Student: The target is a bacterial cupin type-2 domain-containing protein.

Its sequence is: MHYQHLAMFGAVALMAASALAQSSGLTRTLVGRADVSVPGREAVVARVEVAPGAYAGRHTHPGDEISYVMEGEAQLLIDGQSPRTVKAGESFVVPAGVVHDAHNSGSTATRVLGVYVVEKGKPLASPAP

The starting nanobody is: QVQLQESGGGLVQAGGSLRLSCAASGTDISRNLMGWYRQAPGKEREFVATINPDGRTAYADSVKGRFTISRDNAKNTVYLQMNSLKPEDTAVYYCAVWAPPPDDPFTTEKYWGQGTQVTVSS

Folding the sequences together gives this model.
């Protein structure tokens, strides 16, 4: 019996999806969630797709994002930094609370494995101006 | 439920123009990525243009400078103005929207219209 799968994942997943719905060019599939050794935090693992020409939408996370580009490329737009192009095979980190966006300037979808080490019970993403 | 209805396709001579429309219902296009794709016989459906919620646009290289995506949020309608048409633009054109389904706000799904035929003769 997998009690962990049943109780905790459903509620948090729904909140995270709702917080990201305003970012219309991004689709997100939850692929894993687990406790980490830091009390009060969890790792959320998602497969992220950004449509051609789309912006993910300016947002923050309640913890660090550690992401790996599986296919395509994106312009990573982190407030306070120069735009950076990330390509398949590269990784990037967005610190907790830092406003960021991503743009797919290509003609095919960009696919990213997103790992979020975040506070439990908070939305995975929050929109930002 | 999300529905998209394209119109404005037809037969046009090379060098001519057409304006496609896509009326949406069941979603507010002002909050969604909207797009146009096309599919020629025997080929895969390919990207043509997108418009983001904030109005920023992108185009496939083959249509840049000739096609313009736009929208009227009050009419919940997206447009594709196609100028300087070429026989190579002959295809079924599909409108697309990226929106969450009503019963699963965690995901975003892509919805397609029925398509409208554009035929460009020489």
């Amino acid at each position: 019996m997998h009690y962990q799968h049943l109780a905790m994942f459903g509620a948090v997943a729904l909140m995270a999806a709702s917080a990201l719905a305003q970012s219309s060019g991004l689709t997100r599939t939850l692929v894993g969630r687990a406790d980490v050794s830091v009390p009060g935090r969890e790792a959320v693992v998602a497969r992220v797709e950004v449509a051609p020409g789309a912006y993910a939408g300016r947002h923050t996370h309640p913890g660090d994002e550690i992401s790996y580009v599986m296919e395509g490329e994106a312009q990573l737009l982190i407030d306070g930094q120069s735009p950076r192009t990330v390509k398949a095979g590269e990784s990037f980190v967005v610190p907790a609370g830092v406003v960021h966006d991503a743009h797919n300037s290509g003609s095919t979808a960009t696919r990213v494995l997103g790992v979020y080490v975040v506070e439990k019970g908070k939305p995975l993403a929050s929109p930002a101006p | 439920q999300v529905q998209l209805q394209e119109s404005g396709g037809g037969l046009v001579q090379a060098g001519g123009s057409l304006r496609l429309s896509c009326a949406a219902s069941g979603t507010d296009i002002s909050r969604n990525l909207m797009g146009w794709y096309r599919q020629a016989p025997g080929k895969e459906r390919e990207f043509v243009a997108t418009i983001n919620p904030d109005g920023r646009t992108a185009y496939a290289d083959s249509v840049k400078g000739r096609f313009t995506i736009s929208r009227d949020n009050a009419k919940n309608t997206v447009y594709l103005q196609m100028n300087s048409l070429k026989p190579e633009d002959t295809a079924v054109y599909y409108c697309a929207v990226w929106a969450p389904p009503p019963d699963d706000p965690f995901t975003t799904e892509k919805y397609w219209g029925q398509g409208t035929q554009v035929t460009v003769s020489s």

Tutor: Every structure and change in binding described here is a prediction, not a measurement.

Student: What does L33S do in the binder's CDR1?

Tutor: It is predicted to bind far worse. The binder's Leu33 rests against the target's Ser24, Gly25 and Ala54, and with serine there is no reliable model of the complex. A small polar side chain probably cannot cover this patch as leucine does. The starting sequence remains the working design.

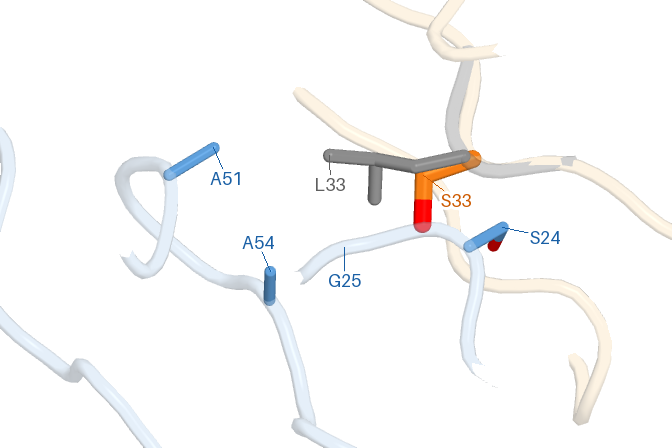
L33S is laid onto the earlier pose, with the old side chain gray, the new one orange, and target Ser24, Gly25, Ala51 and Ala54 blue. Here and below, any dashes link polar atoms that lie close in one sampled model; the text follows the consensus of the predictions, so the two can differ.

Student: And W98L, in CDR3?

Tutor: The calculation disfavors it. The binder's Trp98 lies against target Ala51, whereas leucine meets target Gly25 instead. Both side chains are hydrophobic, so the loss may come from giving up the reach and broad face of the indole ring. Tryptophan stays.

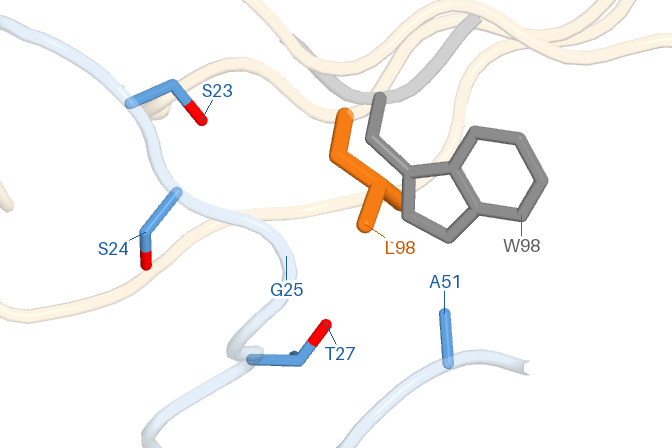
W98L is shown near target Gly25, Thr27 and Ala51.

Student: What happens with N52L in CDR2?

Tutor: It is expected to reduce affinity and is dropped. The binder's Asn52 hydrogen-bonds to the target backbone at Gly53 and Tyr55. Leucine is similar in size but has no side-chain amide, and it simply leans on Tyr55. The binder also shifts, taking its Leu33 away from target Gly25 and Ala54. Nonpolar contact seems a poor substitute for those bonds.

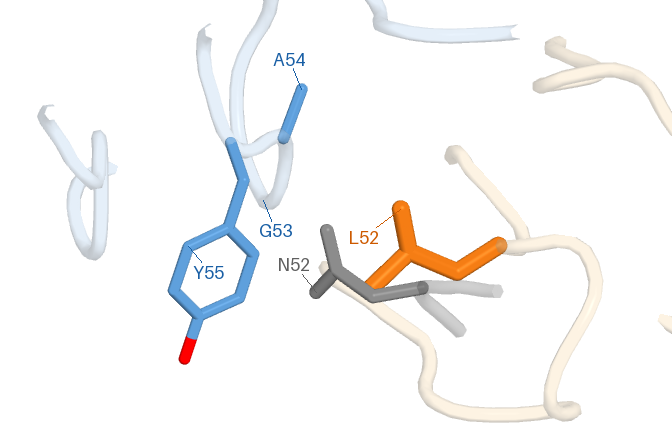
N52L appears beside target Gly53, Ala54 and Tyr55.

Student: How does R56K, in the same loop, fare?

Tutor: It is predicted to bind better and joins the working design. The binder's Arg56 rests on target Tyr55, while lysine keeps the positive charge and hydrogen-bonds to that residue. The pose moves: binder Phe106 gains contact with target Val12, but binder Asn52 and Thr108 lose their bonds to the backbone of target Tyr55 and Leu26, respectively. The new bond may help, though the rearrangement leaves the cause uncertain.

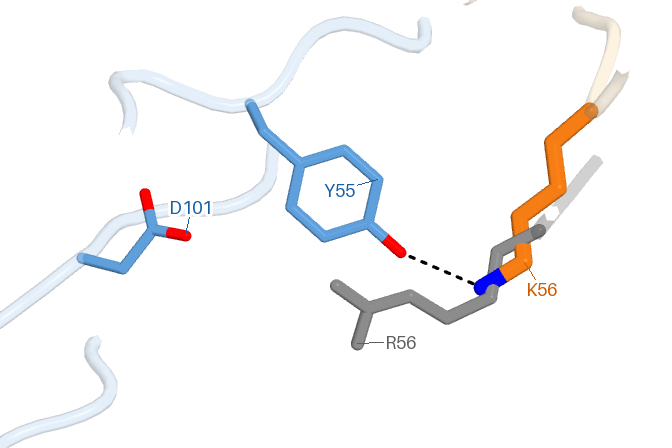
R56K is drawn with target Tyr55 and Asp101.

Student: What about N52Y?

Tutor: That is computed to be strongly unfavorable. In the working design, Asn52 still bonds to the backbone of target Gly53, and with tyrosine the binder cannot be placed with confidence. The ring is plausibly too bulky for a position so close to the target's main chain. Asparagine stays.

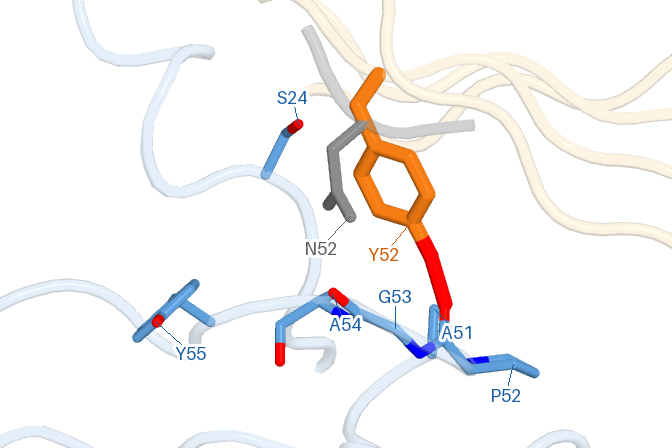
N52Y is shown with target Pro52, Gly53, Ala54 and Tyr55.

Student: What does E109I do in CDR3?

Tutor: It is expected to reduce affinity sharply, so it is not kept. The binder's Glu109 only grazes target His2 and Gln4, and isoleucine only grazes target Thr27. As the pose shifts, binder Lys56 settles against target Tyr55, and binder Phe106 leaves target Val12 and Met15. The mutation removes a negative charge, but these contacts do not explain so large a loss.

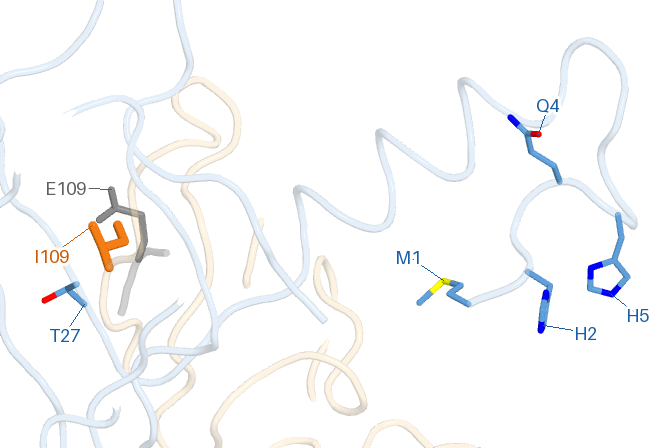
E109I appears with target His2, Gln4 and Thr27.

Student: How does N52F compare with the working design?

Tutor: It is predicted to bind much worse and is set aside. The binder gives up the asparagine that bonds to target Gly53, and no dependable pose emerges. Since phenylalanine is tyrosine without the hydroxyl, the shared problem is probably a large ring replacing a compact amide.

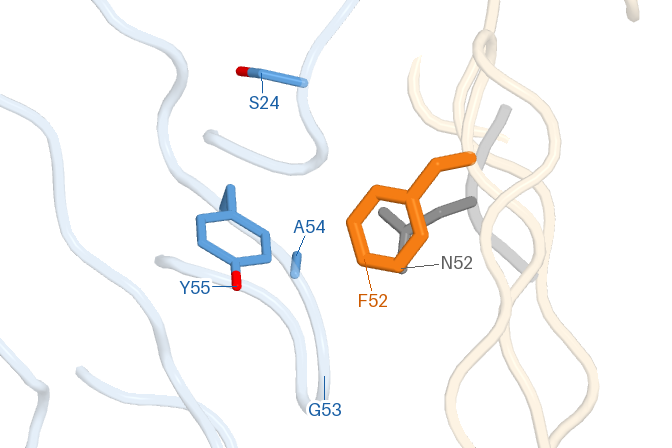
N52F is drawn near target Ser24, Gly53, Ala54 and Tyr55.

Student: And L33F?

Tutor: The calculation favors it, and it is carried forward with R56K. The binder's Leu33 touches target Gly25 and Ala54. Phe33 keeps those contacts, adds target Ser24, Ala51 and Gly53, and forms a main-chain hydrogen bond with the backbone of target Ser23. These small residues likely offer a surface that suits a flat ring.

The pose also adjusts. Binder Asn32 bonds to target Ser23, binder Asn52 regains its bond to the backbone of target Tyr55, and binder Lys56 trades its hydrogen bond with Tyr55 for packing.

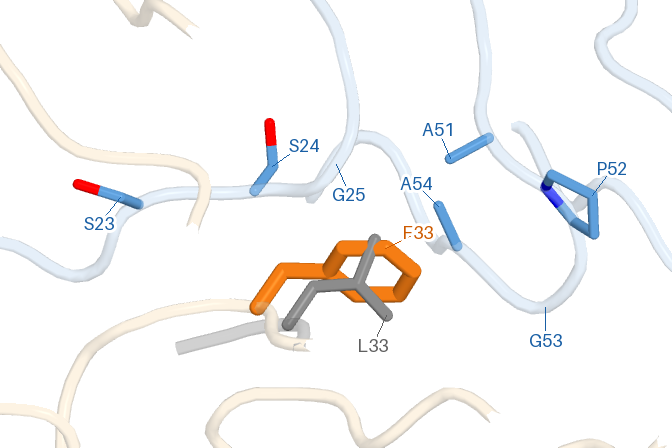
L33F is shown among target Ser23, Ser24, Gly25, Ala51, Gly53 and Ala54.

Student: What comes of T50I in CDR2?

Tutor: A large drop in affinity is expected. The binder's Thr50 hydrogen-bonds to the backbone of target Pro52, and the isoleucine variant has no trustworthy placement. Isoleucine branches as threonine does but is larger and lacks the hydroxyl, so it probably crowds a backbone group to which its side chain cannot bond. Threonine is retained.

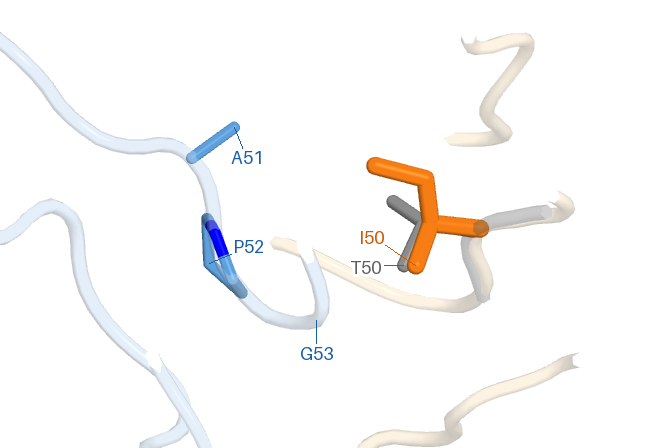
T50I is laid onto the earlier pose beside target Ala51, Pro52 and Gly53.

Student: What does N52R do?

Tutor: It is heavily disfavored by the calculation and is not adopted. The binder's Asn52 holds the backbone of target Gly53 and Tyr55, while arginine leaves the pose uncertain. Arginine can donate hydrogen bonds, but it is presumably too long to make them in the same place.

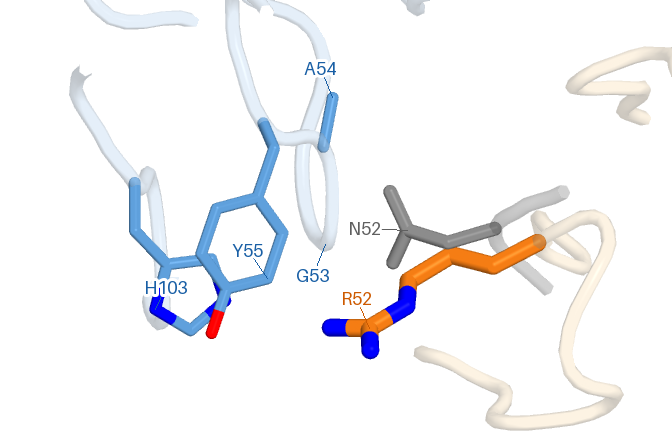
N52R appears with target Gly53, Ala54, Tyr55 and His103.

Student: And N52G?

Tutor: Glycine is predicted to bind worse, so Asn52 stays. It makes no lasting target contact, and the bonds to target Gly53 and Tyr55 disappear. Binder Lys56 also comes off Tyr55, although binder Trp98 gains a backbone hydrogen bond with target Ser23. Glycine cannot crowd the site, which suggests that asparagine's bonds matter in themselves and that bulky replacements pay an extra penalty.

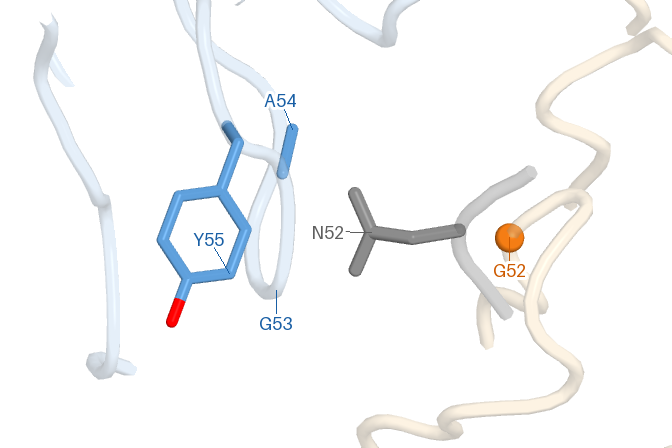
N52G is drawn beside target Gly53, Ala54 and Tyr55.

Student: What about P53Y, next door in CDR2?

Tutor: It is computed to be very unfavorable. The binder's Pro53 sits against target Gln22. Tyrosine keeps that contact, adds a hydrogen bond to Gln22 and reaches target Ser23. However, binder Asn52 loses its bonds to the backbone of target Gly53 and Tyr55. The local gains appear to be worth less than what the neighbor gives up, and proline remains.

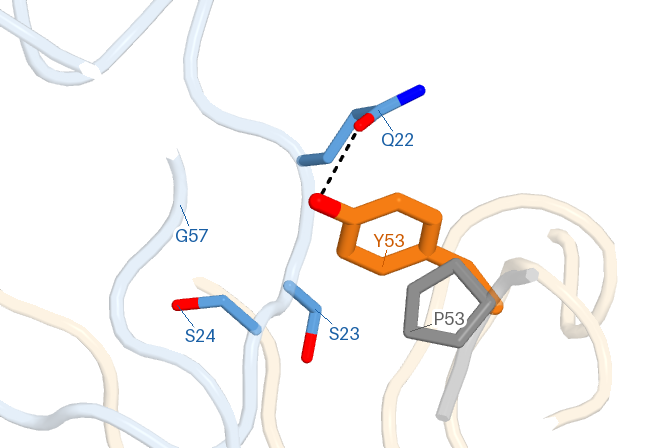
P53Y is shown near target Gln22, Ser23, Ser24 and Gly57.

Student: How does F106G in CDR3 turn out?

Tutor: It is expected to enhance affinity and enters the working design alongside L33F and R56K. By now the binder's Phe106 only brushes target Leu14 and Met15. Glycine has no consistent partner on the target, and binder Asn32 loses its bond to target Ser23, so the contacts do not account for the gain. Perhaps shedding a little-used ring lets the loop settle more easily.

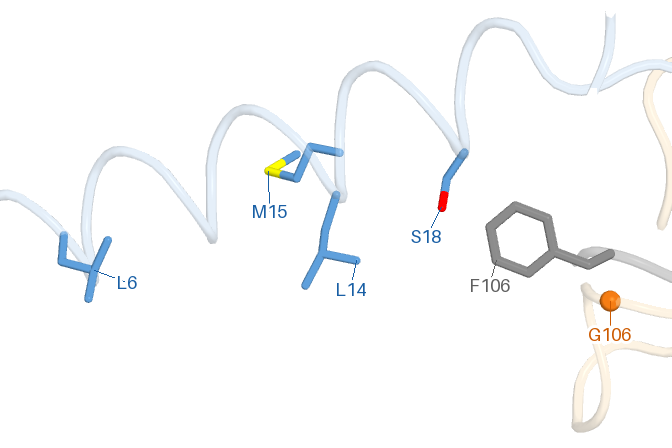
F106G appears with target Leu6, Leu14, Met15 and Ser18.

Student: What does T50I do in this new background?

Tutor: Again it is predicted to bind far worse and is discarded. The binder's Thr50 still bonds to the backbone of target Pro52, and isoleucine again yields no convincing complex. The change in CDR3 apparently does nothing to relax the preference for a small polar side chain here.

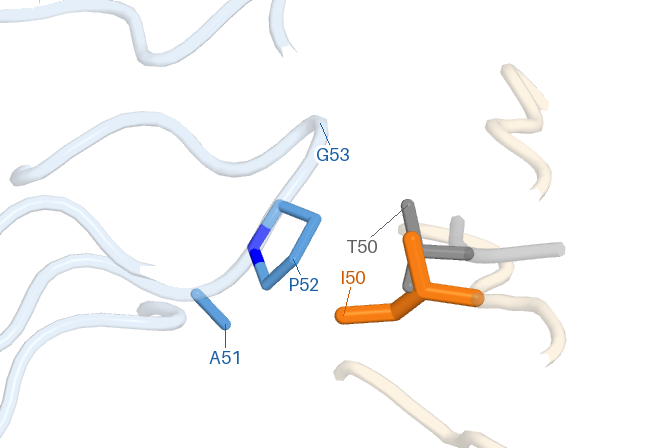
T50I is drawn with target Ala51, Pro52 and Gly53.

Student: And P53V?

Tutor: Predicted binding is essentially unchanged, and the working design keeps Pro53. Valine rests against target Gln22 just as proline does. Set beside the tyrosine result, this suggests that the position accepts a compact nonpolar side chain and does not need proline's ring in particular.

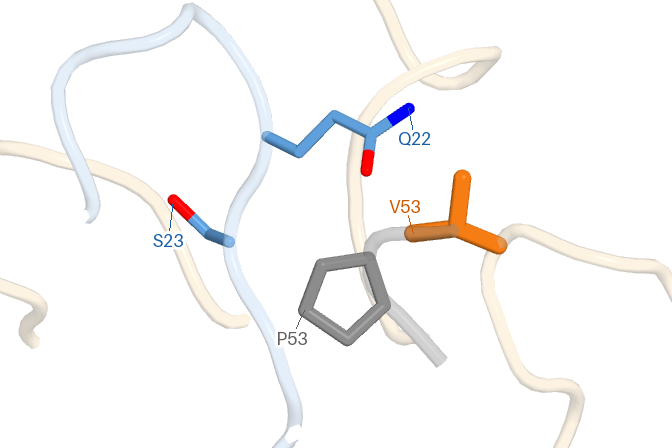
P53V is shown beside target Gln22 and Ser23.

Student: What is the effect of F33T?

Tutor: The calculation disfavors it. The binder's Phe33 covers target Ser24, Gly25, Ala51, Gly53 and Ala54 and bonds through its backbone to Ser23, whereas threonine only skims part of that patch. Binder Asn52 also loses its bond to target Tyr55, and binder Pro53 and Lys56 lose their packing against target Gln22 and Tyr55, respectively. The ring, which stays, seems to help seat CDR2 as well.

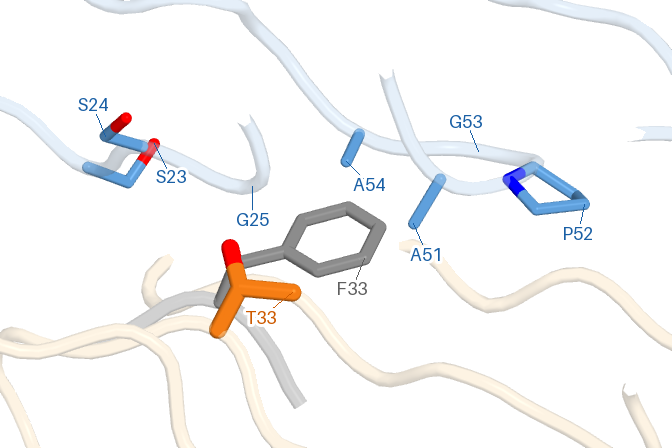
F33T appears among target Ser23, Ser24, Gly25, Ala51, Gly53 and Ala54.

Student: What about P100Q in CDR3?

Tutor: It is computed to be about neutral and is not carried forward. The binder's Pro100 makes only glancing contact with target Ser23, while Gln100 forms a backbone hydrogen bond with it. An added bond need not improve predicted binding, possibly because it replaces a bond to water.

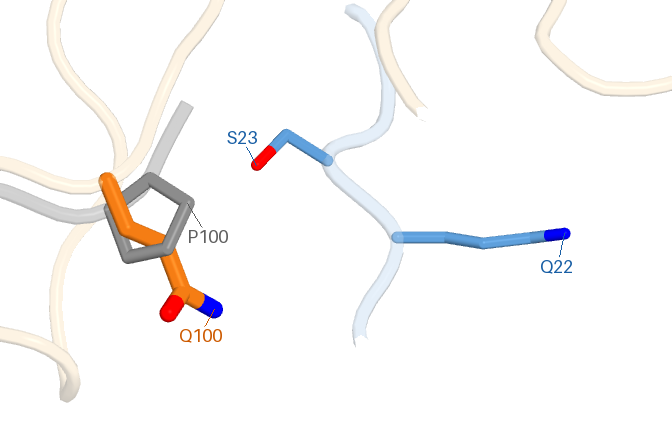
P100Q is drawn near target Gln22 and Ser23.

Student: Which design comes out best overall?

Tutor: The one carrying L33F/R56K/F106G, which is predicted to bind far better than the starting nanobody and has a confidently modelled interface.

Its sequence is: QVQLQESGGGLVQAGGSLRLSCAASGTDISRNFMGWYRQAPGKEREFVATINPDGKTAYADSVKGRFTISRDNAKNTVYLQMNSLKPEDTAVYYCAVWAPPPDDPGTTEKYWGQGTQVTVSS

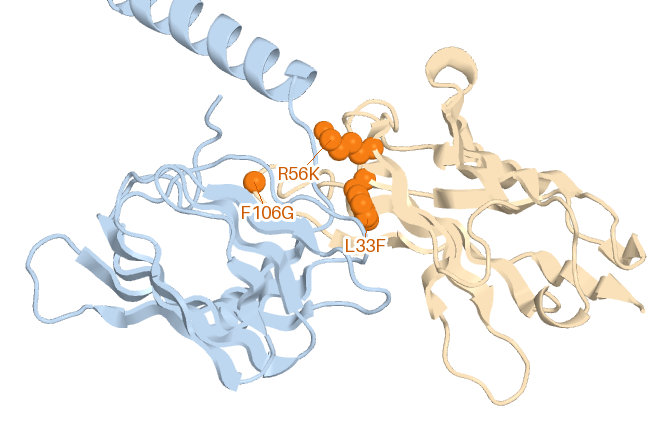
The final complex is shown with the target pale blue, the binder pale orange, and the L33F/R56K/F106G positions as orange spheres.

Student: So what does this target want from a binder?

Tutor: The predictions favor a binder that covers the target's small residues and hydrogen-bonds to its backbone, mainly from Gln22 to Gly25 and from Ala51 to Tyr55. Broad aromatic side chains suit the covering, with binder Phe33 spanning both loops and binder Trp98 lying against target Gly25 and Ala51. Compact polar side chains suit the bonding, with binder Thr50 reaching target Pro52 and binder Asn52 reaching target Gly53 and Tyr55.

Around that core, the calculation prefers lysine to arginine at binder position 56, proline or valine to tyrosine at 53, and glycine to phenylalanine at 106. The final model also places binder Arg31 against target Leu20, Gln22 and Ser23, binder framework residue Phe47 against target Pro52 and Ser107, and binder Lys110 in a salt bridge with target Glu49, though no trial tests those positions.

In the binder, the predictions argue against small polar residues at 33, leucine at 98, isoleucine at 50 or 109, and every tested replacement of Asn52, especially the bulky ones. They favor preserving the fit of CDR2 against the target backbone over adding nearby contacts that disturb it.